The target is a response regulatory domain-containing protein from Nostocales.

Target sequence: MTKQVNAQHTHSSFLPDISSRRILLVEDEPDITELLILLLEAEGAEVITFHDAETALAQIESLSPDILLCNVKLPHHDGHWLVKQLRLHSCSFLQHLPAIAITSYTRDFPMSLALNAGFDRCLSKIENLDELVSEIFELLADAP

Starting minibinder sequence: SAEELIRRLEELIREGRANPGISVEEFARRAKELASPENVRPYSEAMGVDFAAVVRNAIERRRQAAENRPDREAVEELIEILRRVLRILRGM

All structures and binding outcomes described here are predicted, and none is measured.

## Variant 1

The binder mutation p.Gln64Glu comes out level with the starting design in the prediction. Neither glutamine nor glutamate at this helix 4 position keeps steady contact with the target, which probably explains the indifference. The starting sequence remains the working design.

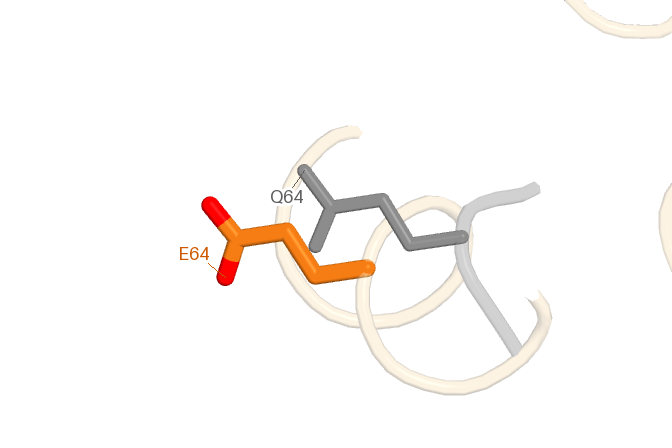
Close-up of p.Gln64Glu, with the old side chain gray and the new one orange; target residues, otherwise blue, are too distant to be drawn. In every panel, a dashed line is a polar contact in that particular model; the text counts only contacts that most of the models share.

## Variant 2

With p.Ile88Val, in helix 5, the design comes out behind in the prediction. Isoleucine rests against target Glu34 and Leu35, whereas the shorter valine reaches only Glu34, suggesting a loss of hydrophobic packing. Binder Asn57, Ala58 and Arg61 also lose contacts.

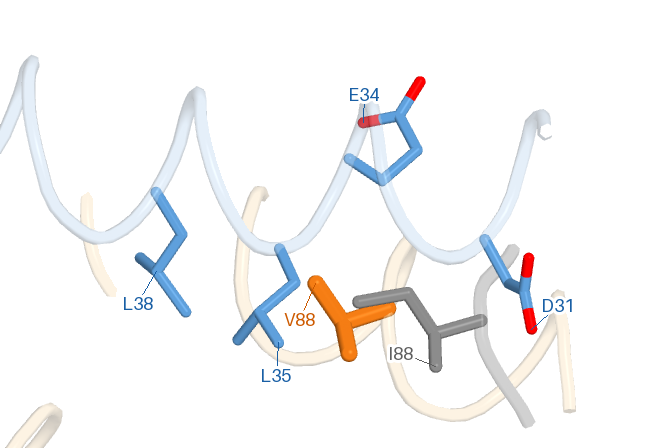
The p.Ile88Val site with target Asp31, Glu34, Leu35 and Leu38.

## Variant 3

Combining p.Met47Ser in helix 3 with p.Ala58Leu in helix 4 puts the variant behind. Met47 grazes target Asp31, Ile32 and Leu35, but serine brushes only Ile32. Leu58 adds target Leu39 to alanine's contact with Leu38, while the binder shifts and its Val54 leaves both leucines. Crowding is plausible, although either mutation could be responsible.

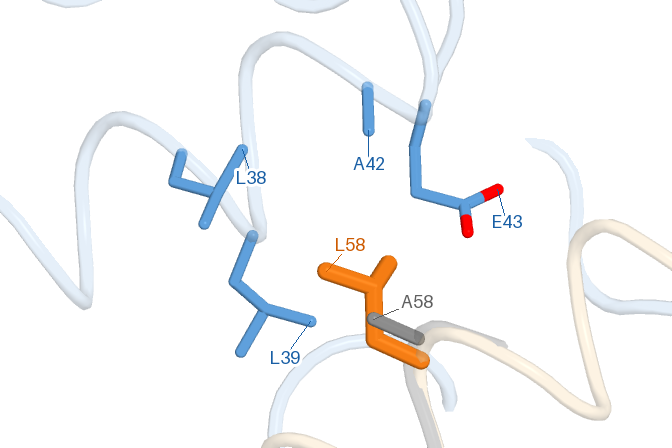
The p.Ala58Leu site with target Leu38, Leu39, Ala42 and Glu43, the old binder overlaid on the new pose.

## Variant 4

The pair p.Arg61Val (helix 4) and p.Arg84Glu (helix 5) roughly ties with the working design and is not kept. Arg61 gives up its salt bridge to target Glu43, and Arg84 those to Glu34 and Glu41. Val61 lies against target Glu43, and Glu84 sits near the like-charged Glu34. New contacts, including a backbone hydrogen bond between binder Asp50 and target Lys125, may compensate, but the tie is not clearly explained.

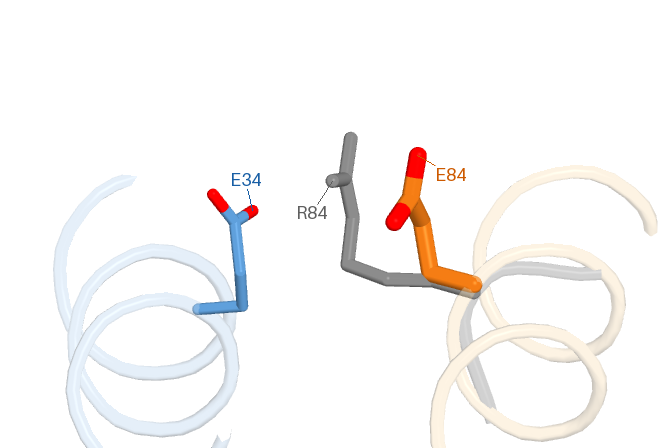
The p.Arg84Glu site with target Glu34, the old binder overlaid on the new pose.

## Variant 5

The prediction is essentially unchanged by p.Phe51Leu, which is not retained. In helix 4, phenylalanine packs against target Leu35, which the smaller leucine only skims. The aromatic ring therefore seems dispensable.

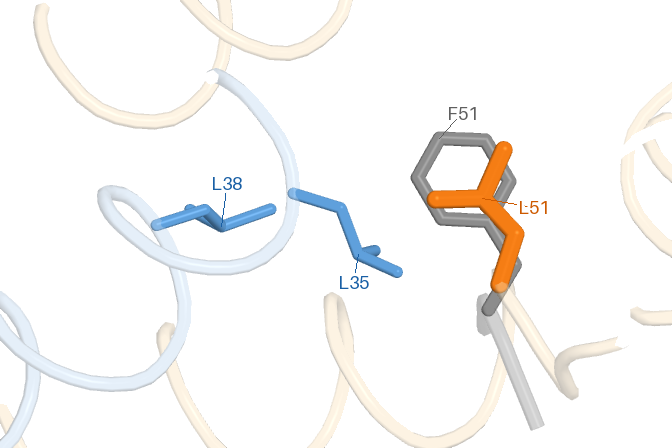
The p.Phe51Leu site with target Leu35 and Leu38.

## Variant 6

The p.Met47Glu variant comes out far behind in the prediction. A neutral side chain in light contact with the target becomes a carboxylate close to target Glu29 and Asp31. Repulsion from this acidic patch is the likely cause.

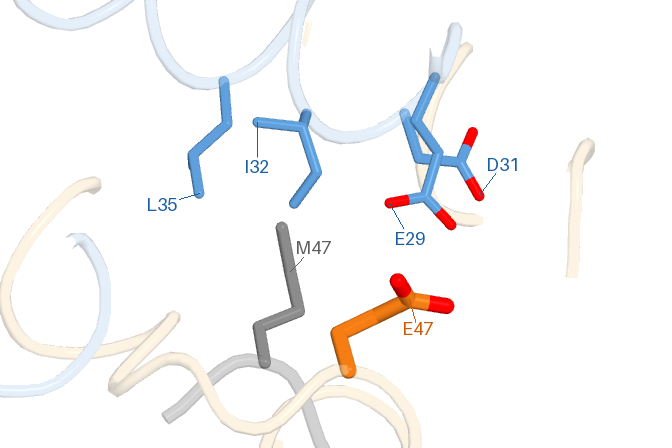
The p.Met47Glu site with target Glu29, Asp31, Ile32 and Leu35.

## Variant 7

Together, p.Arg84Lys and p.Ile88Gln leave the design far behind. The binder can no longer be placed reliably, so its new contacts are unknown. Lysine preserves the charge that paired with target Glu34 and Glu41, whereas glutamine puts a polar amide where isoleucine met target Leu35. The latter looks more disruptive, but their effects are not separated.

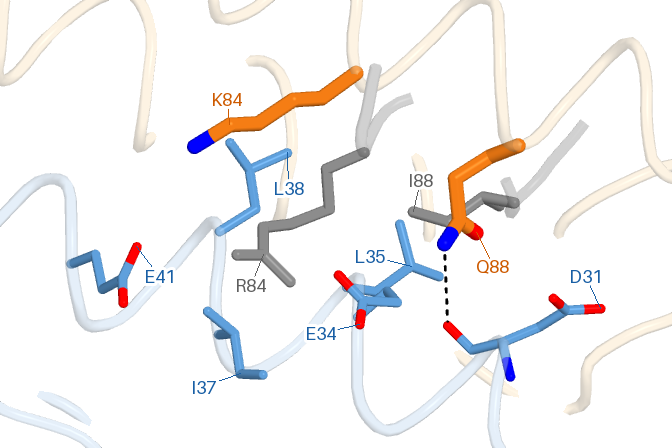
The p.Arg84Lys and p.Ile88Gln sites with target residues including Glu34, Leu35, Leu38 and Glu41.

## Variant 8

On introducing p.Arg61Tyr, the design falls behind. Tyrosine lies against target Ala42 and Glu43 without arginine's salt bridge, and binder Asn57 loses its hydrogen bond to Glu43. Since variant 4 tolerates valine here, albeit with another mutation, the ring's bulk may matter more than the missing charge.

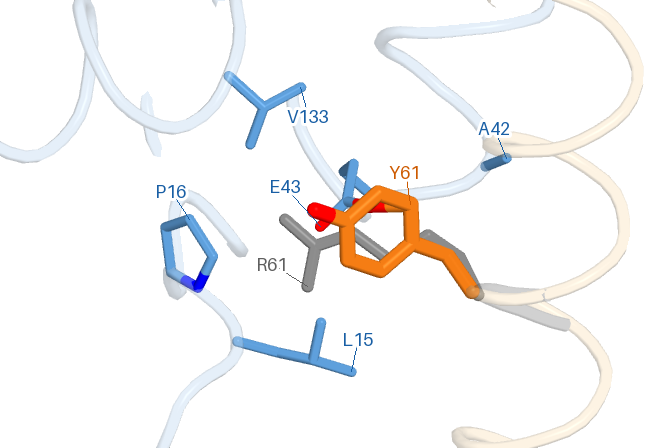
The p.Arg61Tyr site with target residues including Ala42 and Glu43, the old binder overlaid on the new pose.

## Variant 9

The prediction places p.Ala58Trp far behind the working design. Alanine fits against target Leu38, while tryptophan yields no trustworthy binding arrangement. There is probably too little room between the helices for an indole ring.

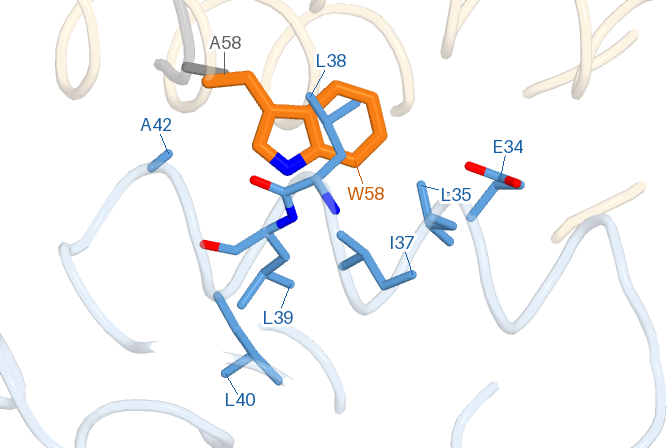
The p.Ala58Trp variant overlaid on the earlier pose, with target residues including Leu38, Leu39 and Ala42.

## Variant 10

A variant carrying p.Gly48Leu in a loop and p.Ile81Lys in helix 5 trails by a wide margin. Originally, Gly48 brushes target Lys125 and Ile126, and Ile81 meets target Leu38; afterwards, the binder's placement is uncertain. Lost loop flexibility or a charge beside a hydrophobic surface could each contribute.

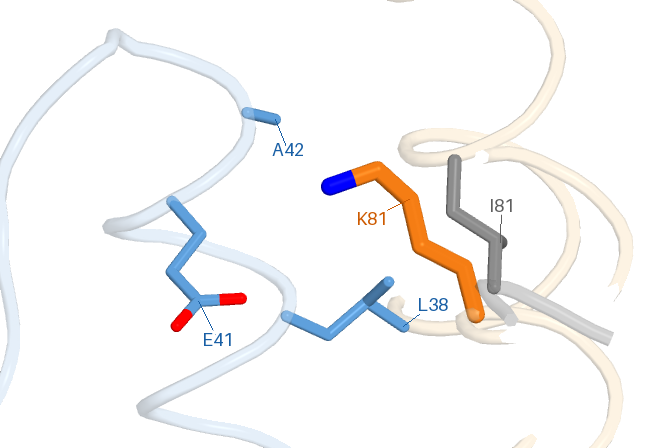
The p.Ile81Lys site with target Leu38, Glu41 and Ala42, the variant overlaid on the earlier pose.

## Variant 11

With p.Ala58Gln, the variant comes out behind. Glutamine keeps the contact with target Leu38 and extends to Ala42, but binder Arg61 loses Ala42 and binder Asn57 loses its hydrogen bond to target Glu43. Like the leucine and tryptophan variants, this suggests that a larger residue disturbs the surrounding fit.

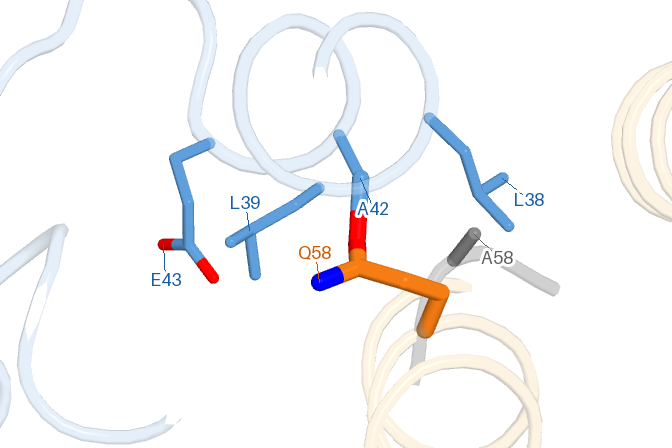
The p.Ala58Gln site with target Leu38, Leu39, Ala42 and Glu43.

## Variant 12

The mutation p.Gln64Leu finishes about even in the prediction. Leucine, like glutamine, forms no lasting target contact, so added hydrophobicity apparently has nothing to act on. The working design is still the starting sequence.

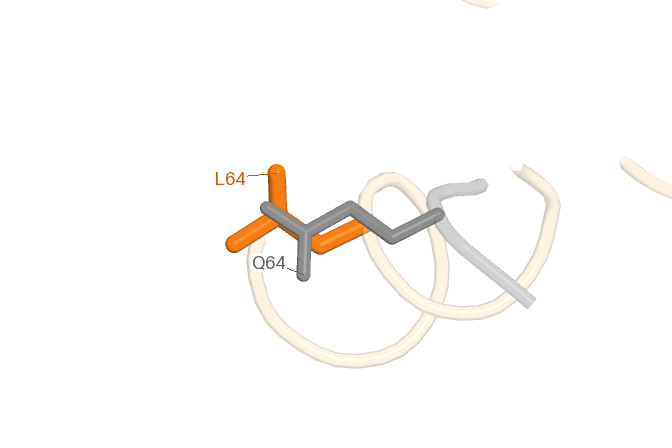
The p.Gln64Leu site, with no target residue near enough to draw.

## Variant 13

Pairing p.Met47Leu with p.Gln64Glu brings the variant out ahead, and both enter the working design. Glu64 has no steady target contact and is neutral alone in variant 1, which points to Leu47. Leucine still grazes target Asp31 and Ile32 but no longer Leu35, and binder Val54 loses target Leu39. These contacts do not explain the gain.

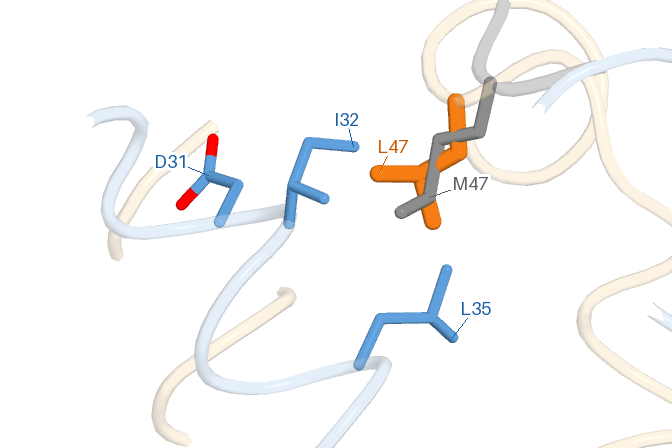
The p.Met47Leu site with target Asp31, Ile32 and Leu35.

## Variant 14

Adding p.Gly91Ala, in helix 5, moves the design ahead in the prediction, and the mutation is kept. Glycine scarcely reaches target Asp31, whereas alanine packs against Pro30 and Asp31. Binder Ile88 takes over target Leu38 from binder Ile81, and binder Met92 gains target Asp31. The methyl group may both fill a gap and stabilize the helix.

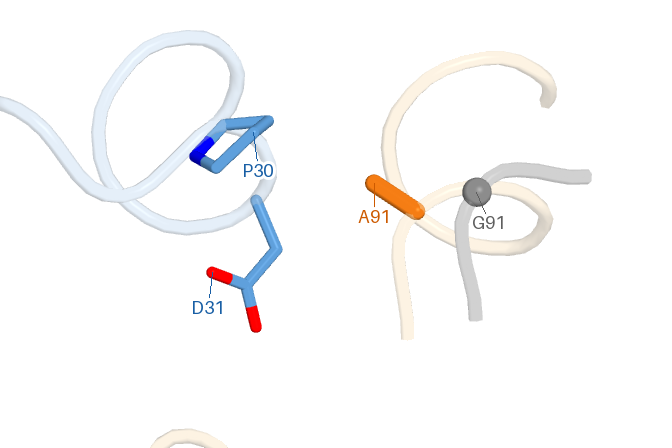
The p.Gly91Ala site with target Pro30 and Asp31.

## Variant 15

The helix 4 mutations p.Asn57Phe and p.Arg61Tyr come out far behind the working design. The Asn57 hydrogen bond and Arg61 salt bridge to target Glu43 disappear. Phe57 instead meets target Leu39, Glu43 and Val133, and Tyr61 meets target Leu15, Ala42 and Glu43. The binder shifts, taking its Val54 and Ala58 off target Leu38. The rings may crowd the interface while leaving Glu43 poorly partnered.

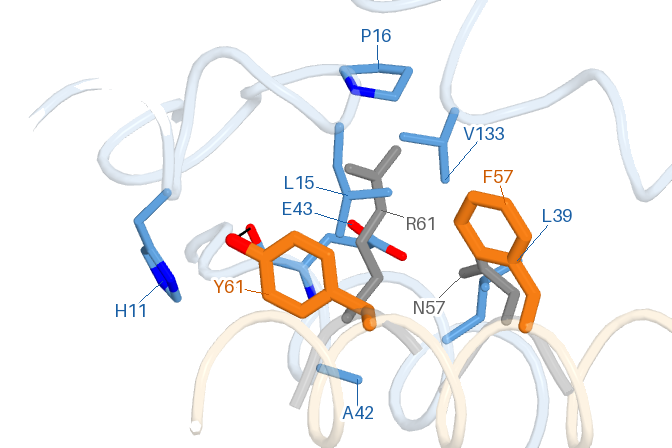
The p.Asn57Phe and p.Arg61Tyr sites with target residues including Leu39, Ala42 and Glu43, the old binder overlaid on the new pose.

## Variant 16

With p.Arg87Val, in helix 5, the variant comes out ahead and becomes the working design. Valine gives up arginine's salt bridge to target Glu34 but packs against both Asp31 and Glu34. The binder resettles: its Phe51 moves from target Leu35 to Leu38, its Val49 gains target Asp130, and its Arg61 loses the salt bridge to target Glu43. A better overall fit may outweigh the lost charge pairs.

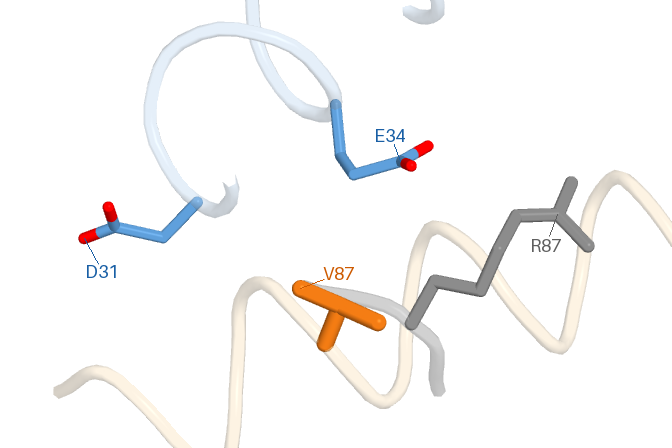
The p.Arg87Val site with target Asp31 and Glu34.

## Final design

The best design is variant 16, which carries p.Met47Leu, p.Gln64Glu, p.Arg87Val and p.Gly91Ala. It comes out far ahead of the start in the prediction, with a confidently modelled interface.

Final sequence: SAEELIRRLEELIREGRANPGISVEEFARRAKELASPENVRPYSEALGVDFAAVVRNAIERRREAAENRPDREAVEELIEILRRVLVILRAM

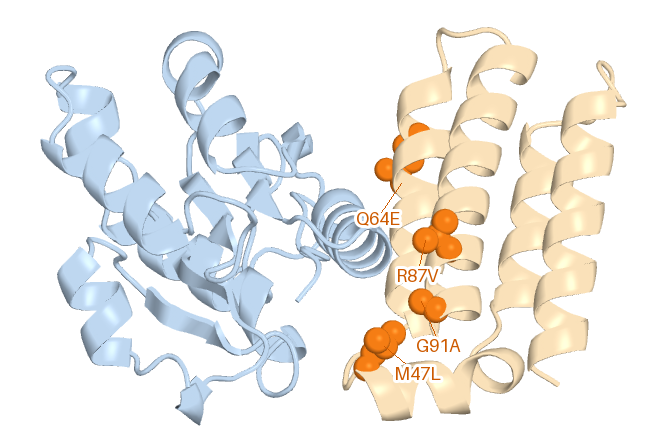
The final complex, with the target pale blue, the binder pale orange and side chains that differ from the start as orange spheres.

The predictions favor compact hydrophobic side chains over the target's helical face. Binder Leu47 and Ile88 cover target Leu35, while binder Phe51, Val54 and Ile88 cover target Leu38, and loop residue Val49 reaches target Leu129 and Asp130. Position 88 appears to need isoleucine's reach, whereas 51 tolerates leucine. Small residues suit the closer approaches: Ala58 against target Ala42, and Val87 and Ala91 against target Asp31.

Polar residues line the edge. Binder Arg83 and Arg84 pair with target Glu34, and binder Arg62 with target Glu41. Binder Asn57 rests on target Ala42, and binder Arg61 hydrogen-bonds to the target backbone at Ala42 and Glu43. Some salt bridges appear expendable, and position 64 is indifferent to the residues tried. The predictions disfavor an acid at 47, enlargement at 58, tyrosine at 61 with or without phenylalanine at 57, and shortening at 88. Polar replacements at 81 or 88 are also suspect, although each is tested only alongside another mutation.